# Fitting an antibody to a charged helical face of HicA

Charged side chains are awkward partners for a binder. Water already solvates them well, so covering them pays only if the binder supplies well-placed polar groups in return. This site on toxin HicA from Sphingomonadales posed that problem, with a largely helical surface mixing acidic, basic and nonpolar residues.

Target sequence: MTKIGKLYASVLTNPGGTLNFRDFERLVLAAGFVLMRIRGSHRAYRHAAADRLLVIQPRGKEAKPYQVREFLDMIEEYQLTVED

Starting antibody Fv: VH: EVQLQESGPSLVKPSQTLSLTCSVTGDLVSRKSWSWIRKFPGNKLEYMGYIYIAGNTAYHPSLKSRISITRDTSKNQYYLQLNSVTTEDTATYYCASKTLSVWGAGTTVTVSS VL: DIVLTQSPATLSVTPGDSVSLSCRASQSIDKRLHWYQQKSHESPRLLIKYVSTLQSGIPSRFSGSGSGTDFTLSINSVETEDFGMYFCQQSADEIGTFGGGTKLEIK

In silico complex, binder last:
């Protein structure tokens, strides 16, 4: 299992757990999102299959759990694939 | 093309356990996260909880002590178990995808002696 | 808990009228607000996610707006098939809550 594959599996088993924001961004990129813009700490990502943006920002060095849940929801809703 | 169908008893006595089944067609139960919602008399909706794609669960705090959501990948089904029911649990129960984009037809359960 | 308050409770209109349904949150939920329709003897149907994202197969006469605590579902030129219950739902919490609903009925 790849490093991204292990990271994704750990997030799936505990989406409310602690996740480093850089690792969260790695997952977002691995799911096929493209960074569209940065405004302050807010990062807006687009996916060709999705009809809305994913907007994320760190809490310190960590991902916000509700944004991780939103990301996981988009994977299910738009049937996205996480490249491992 | 994903379709959900609830099944189970329409009448349950107080203090018993309510057990419902959701049969999933058009997708594998293991590939998505799934939820149970109920609608009380008077049109109040409550999101009861869900089971994640990885198999772990999250529940409404008011139900946490008596709810269980499980799945069986070989039957392509997932389940609701609600222990120690009272008349306040009388409702129409829906299975749905976690993000509520797909809903079952609903099944009405009356809790009465 | 985040409480969602929908108003009015009932809205009586003639087909062709344009209407707005309100949903107010007890605290800011940013844009984590979704809209559902439920007609008599049917299950709920997702209309709009994240305030303004119209779902596939939903007519363009439906639209949504708002942010923070105040949200609106608009129906431009109500059709007879639109009568029924409308619910808002928030996803800011792990287990989201629903509003009490607005009944859209024929005048």

All structures and binding outcomes here were predicted from models of the complex, and none was measured. Numbering is sequential along each chain. Antibody residues are labelled heavy or light, and unlabelled residues belong to the target.

In the starting model, heavy S33 hydrogen-bonded to E76, heavy K98 paired with D73, and heavy CDR-H2 lay against L12, T13 and P15. The light chain met R52, Y66, R69 and E70. Each candidate was built from the best design so far and compared with it.

## Heavy N56Y, heavy K98R and light T53D

These changes were predicted to be unfavorable for binding. Heavy Y56 rested on P15 but gave up the asparagine's hydrogen bond to the T13 backbone. Heavy R98 reached E76 as well as D73, light D53 only grazed R52, and light Y50 stopped packing against E70. The extra salt bridge apparently did not cover the losses, and the starting design was kept.

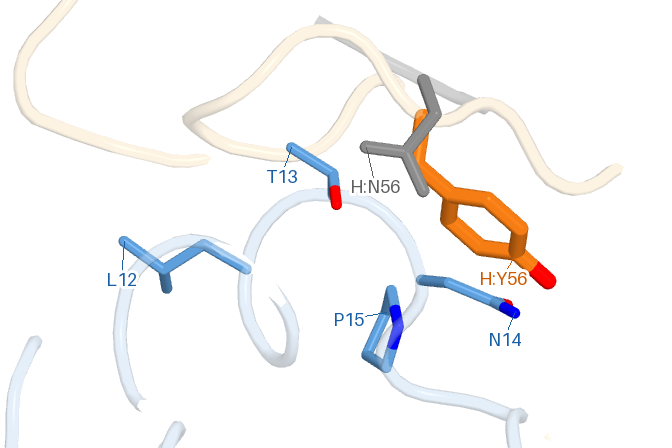
Heavy N56Y near L12, T13 and P15, with the old side chain gray, the new one orange and target residues blue. Each close-up shows one of several predicted models, with close polar atoms joined by dashes; the text goes by what most predictions agree on, which may be fewer bonds.

## Heavy Y52F and light R32L

With this pair, the computed outcome was essentially no change. Without its hydroxyl, the heavy 52 ring extended its contact from P15 to L12 and L72. Light L32 stayed against Y66 but lost the arginine's salt bridge to E70. A gain and a loss may have cancelled, and neither change was retained.

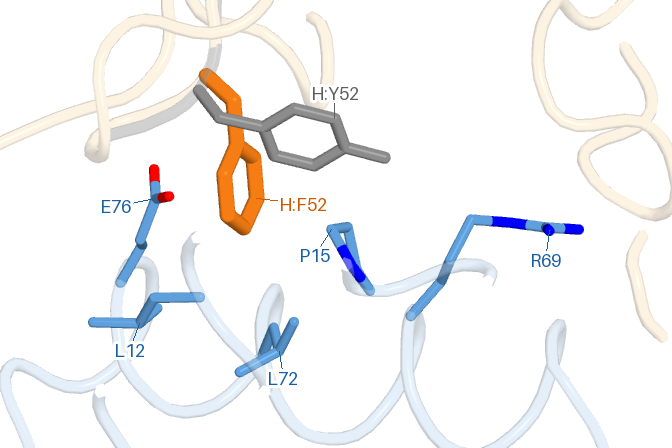
Heavy Y52F beside L12, P15 and L72.

## Heavy Y52F and heavy I53V

These changes tightened the predicted hold on the target, and both were carried forward. Heavy F52 again met L12, P15 and L72, a nonpolar patch suited to a plain aromatic ring. Heavy V53 was peripheral, while heavy A54 and heavy N56 lost packing and hydrogen bonding, respectively, with T13. The ring was the likelier source of the gain, though it was never tested alone.

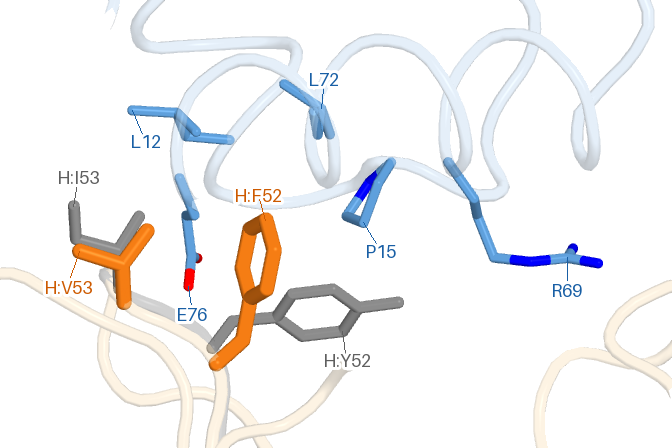
Heavy Y52F and I53V near L12, P15, L72 and E76.

## Heavy S101N and light S91G

The prediction was that this pair did little to binding. Heavy N101 came just within reach of E77, light G91 lost a faint contact with R69, and heavy F52 slipped off L72. Both changed positions seemed marginal, and the candidate was set aside.

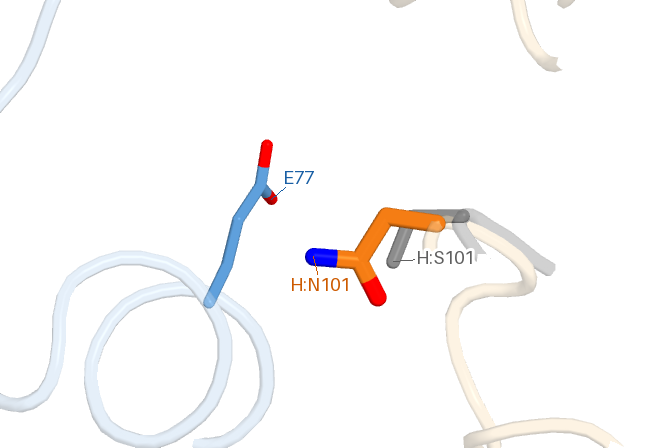
Heavy S101N beside E77.

## Heavy S33Y, light K49Y and light D93Y

The predicted effect was strongly unfavorable. The complex could not be modelled with confidence, so the new contacts were unknown. The tyrosines had replaced heavy S33, which bonded to E76, light K49, a framework residue paired with E77, and light D93, at the edge of R69. Bulky rings plausibly suited these polar surroundings poorly.

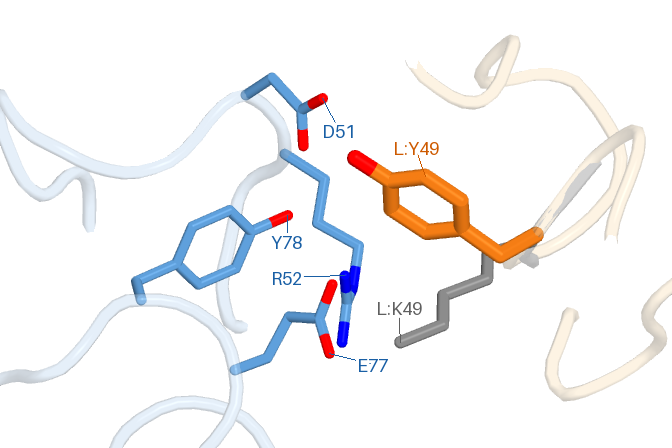
Light K49Y, laid onto the earlier design's pose, near D51, R52, E77 and Y78.

## Heavy K32Y, heavy A54K and heavy T99S

This set was predicted to be unfavorable. Heavy Y32 improved on the lysine's glancing contacts, lying against E76 and hydrogen-bonding to Q79. However, heavy K54 brought a charge beside nonpolar L12, and heavy S99, lacking threonine's methyl group, lost contact with D73. Either could have outweighed the gain.

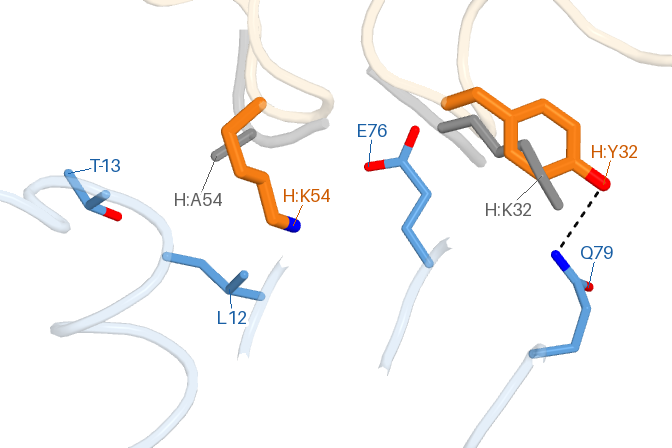
Heavy K32Y and A54K near L12, T13, E76 and Q79.

## Heavy S33A, heavy F52M and light A92V

The computed outcome was a steep decline. Heavy A33 kept the backbone hydrogen bond to E76 but lost the side-chain one. Heavy M52 touched P15 without the ring's reach to L12 and L72. Light V92 added packing against Y66, apparently too little to offset the heavy-chain losses.

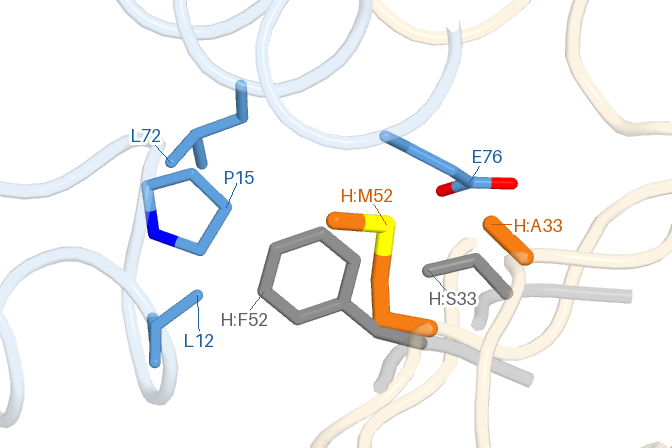
Heavy F52M and S33A with L12, P15, L72 and E76.

## Light R32Q, light D93E and light E94T

These changes left the modelled hold tighter, and all were adopted. Light Q32 stayed against Y66 and exchanged the salt bridge to E70 for a hydrogen bond. Light E93 gained a backbone hydrogen bond with R69, and light T94 bonded to R69 where glutamate had merely rested. Light D30 also engaged Y66. Well-placed hydrogen bonds seemed able to replace an ion pair, although no single change could be credited.

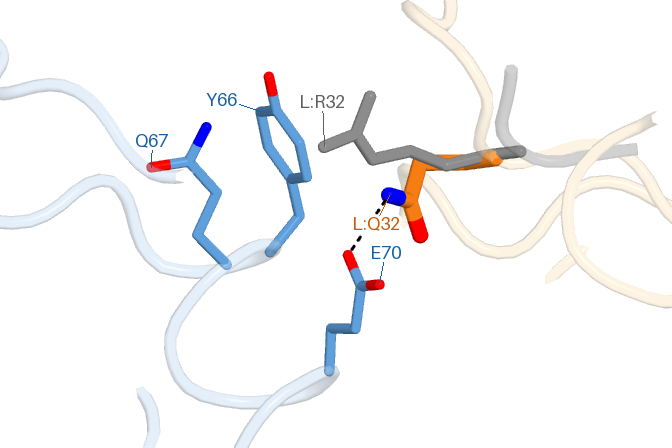
Light R32Q among Y66, Q67 and E70.

## Heavy K32Y and heavy S33W

This pair was predicted to reduce binding. Heavy Y32 lay against E76, but heavy W33 lost the serine's bonds to that residue and only brushed R69 and L72. Contacts shifted elsewhere too: light K49 and light Y50 reached D73, while heavy T99 left it. The indole was probably too large for the serine's place.

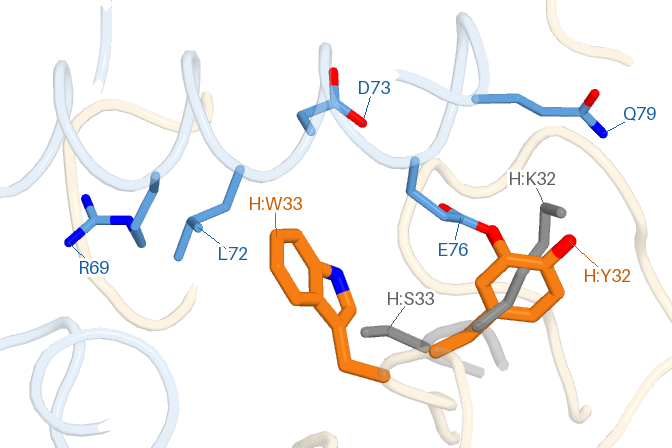
Heavy S33W and K32Y near R69, L72, D73 and E76.

## Heavy F52Y, light D30G and light E93D

The modelled effect was unfavorable. With its hydroxyl restored, heavy Y52 lost L12 and L72 and kept P15. Light G30 had no side chain with which to bond or pack against Y66. Light D93 preserved the backbone bond to R69, making the other changes the likelier causes.

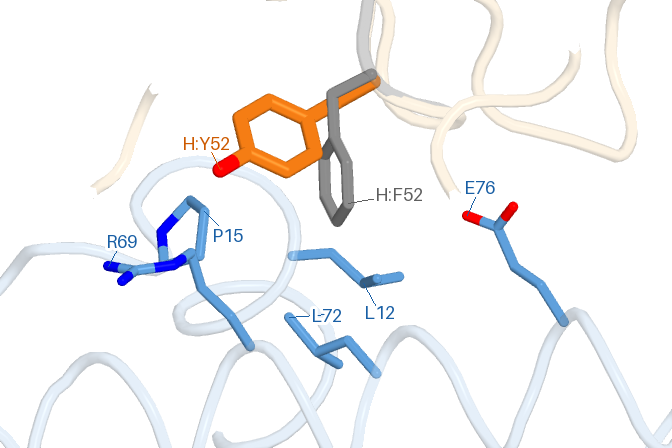
Heavy F52Y beside L12, P15 and L72.

## Light Q32R, light Y50F and light A92Y

These changes were predicted to be highly unfavorable. Light R32 regained its salt bridge to E70, light F50 still lay against R52 and E70, and light Y92 added contact with Y66. The contacts did not explain the decline, a reminder that more interactions need not make a better design.

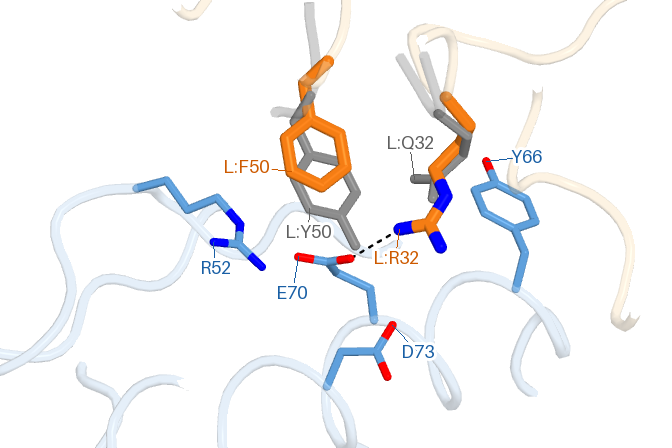
Light Q32R and Y50F near R52, Y66, E70 and D73.

## Heavy T99V and light E93D

The computed outcome was no real change, and the pair was not adopted. Valine, shaped like threonine, kept heavy 99 against D73, suggesting that its branched shape mattered more than its hydroxyl. Light D93 again retained the backbone bond to R69.

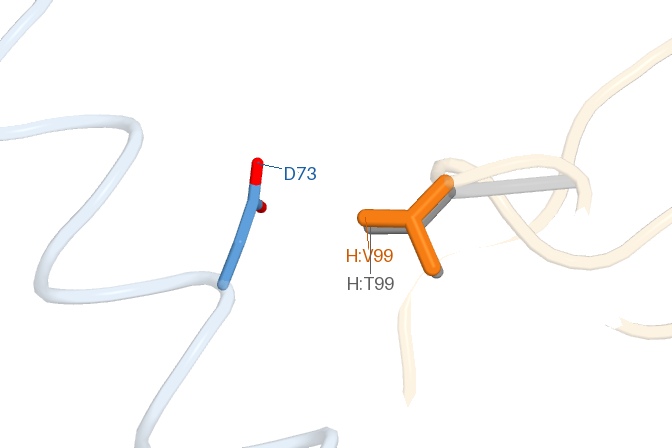
Heavy T99V beside D73.

## Light K49N, light Y50K and light A92D

This set left the predicted hold far looser. Light N49 lost the salt bridge to E77. Light K50 formed one with E70 but surrendered the ring's packing against R52 and E70, while light D92 kept the backbone bond to R69. The new ion pair appeared a poor exchange for the lysine and ring removed.

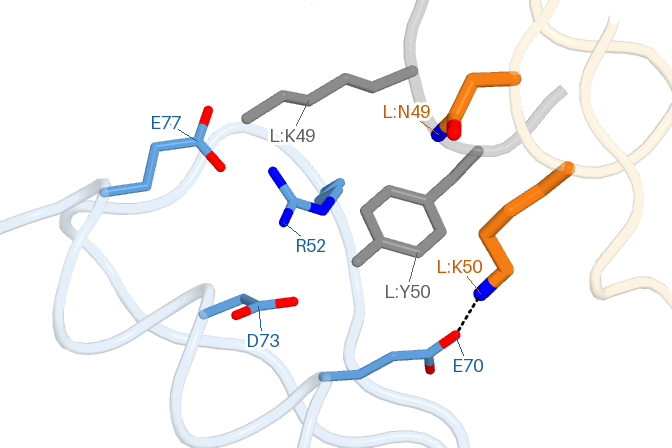
Light Y50K and K49N near R52, E70, D73 and E77.

## Heavy S33G and light D30T

The prediction was sharply reduced binding. Heavy G33, like alanine earlier, held E76 only through the backbone. Light T30 scarcely reached Y66, and light T94 lost its bond to R69. Both chains had thus given up hydrogen bonds, which probably explained the fall.

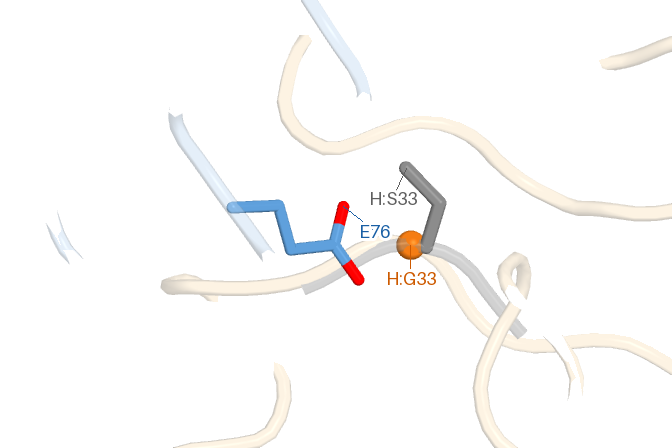
Heavy S33G beside E76.

## Light K31S, light Q55A and light A92Y

The predicted effect was favorable, and this candidate became the best design so far. Light Y92 packed against Y66 while keeping the backbone bond to R69. Light 31 made no lasting contact before or after, light A55 lost a slight touch on E77, and light K49 gained a salt bridge to D51.

The added ring contact may have helped, though it was not isolated. Its presence here suggested that light Q32R or light Y50F, or their combination with it, had caused the earlier decline.

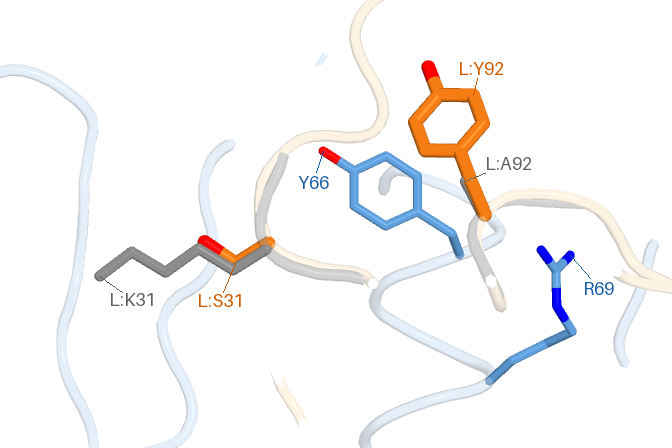
Light A92Y and K31S, with Y66 and R69.

## Heavy T99E and light Y50L

This pair was predicted to be very unfavorable. Heavy E99 lost contact with D73, as might be expected of neighboring carboxylates, and light L50 no longer met R52 or E70. The disturbance spread, with heavy F52 and heavy A54 leaving L12 and light Q32 losing its bond to E70.

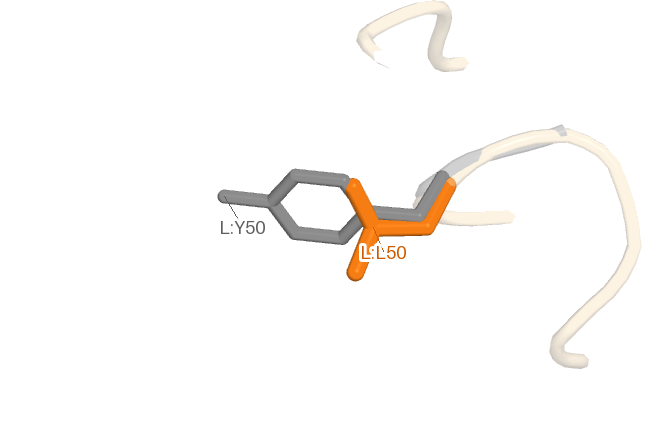
Light Y50L, with the old binder laid onto the new pose and no target residue close enough to draw.

## Heavy N56P, light D30E and light Y92K

Computed binding was about the same, so nothing was carried forward. Heavy P56 remained as peripheral as the asparagine had become. Light E30 kept the contacts with Y66 and added a salt bridge to K64, without net benefit to the set. Light K92 preserved the Y66 packing and R69 backbone bond, suggesting that a ring was not essential there.

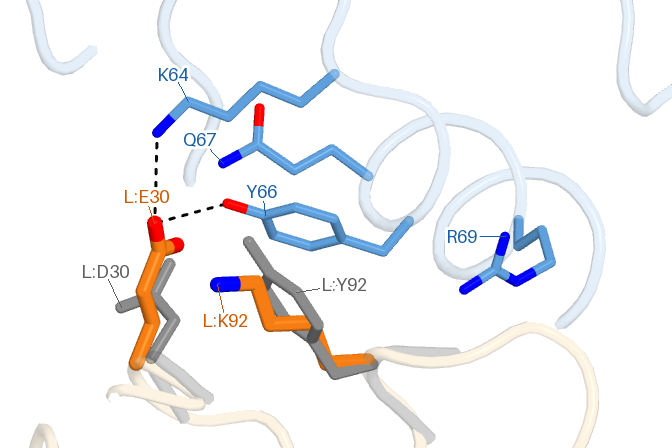
Light D30E and Y92K near K64, Y66 and R69.

## Light Y92I and light T94E

These changes left the modelled hold much as it was and were not retained. Light I92 maintained the same contacts as tyrosine. Light E94 lost the hydrogen bond to R69 and formed no salt bridge despite its opposite charge. The exchange seemed to cost little here.

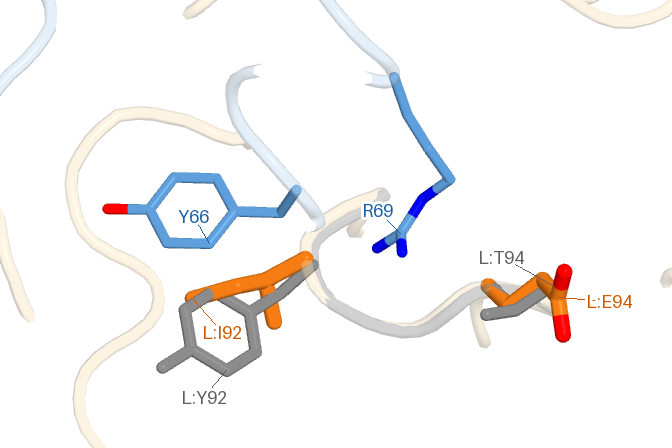
Light Y92I and T94E beside Y66 and R69.

## The resulting design

The best design overall combined heavy Y52F and I53V with light K31S, R32Q, Q55A, A92Y, D93E and E94T. It was predicted to bind far better than the start, and its interface was modelled with confidence.

Final sequences: VH: EVQLQESGPSLVKPSQTLSLTCSVTGDLVSRKSWSWIRKFPGNKLEYMGYIFVAGNTAYHPSLKSRISITRDTSKNQYYLQLNSVTTEDTATYYCASKTLSVWGAGTTVTVSS VL: DIVLTQSPATLSVTPGDSVSLSCRASQSIDSQLHWYQQKSHESPRLLIKYVSTLASGIPSRFSGSGSGTDFTLSINSVETEDFGMYFCQQSYETIGTFGGGTKLEIK

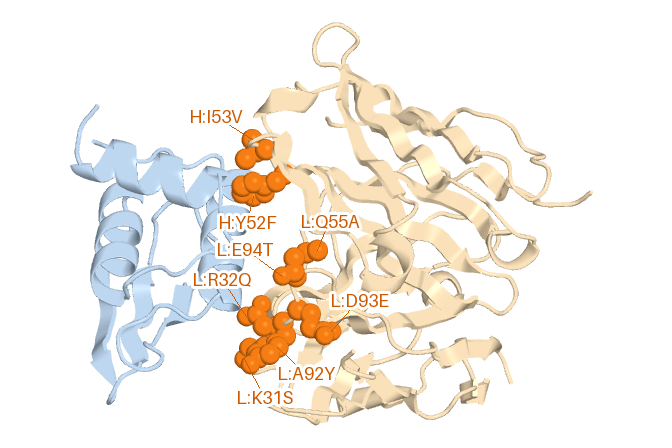
The whole final complex, with the target pale blue, the binder pale orange and side chains that differ from the start as orange spheres.

## What this target wants from a binder

On the heavy chain, the predictions favored phenylalanine at heavy 52 to cover L12, P15 and L72, and serine at heavy 33 to bond to E76. Every candidate replacing that serine fared worse. D73 was best served by heavy K98 together with a branched, uncharged threonine or valine at heavy 99.

On the light chain, they favored light K49 among D51, E77 and Y78, and light Y50 against R52 and E70. Y66 suited an acidic hydrogen-bond partner at light 30 and a sizeable side chain at light 92, where tyrosine, lysine and isoleucine performed similarly. Light Q32 supplied a neutral bond to E70, while R69 was held largely through the backbone at light 92 and 93.

Because changes came in groups, these preferences remain inferences. The predictions argued against enlarging or stripping heavy S33, replacing light Y50, placing an acid beside D73, and trading close packing for an extra salt bridge.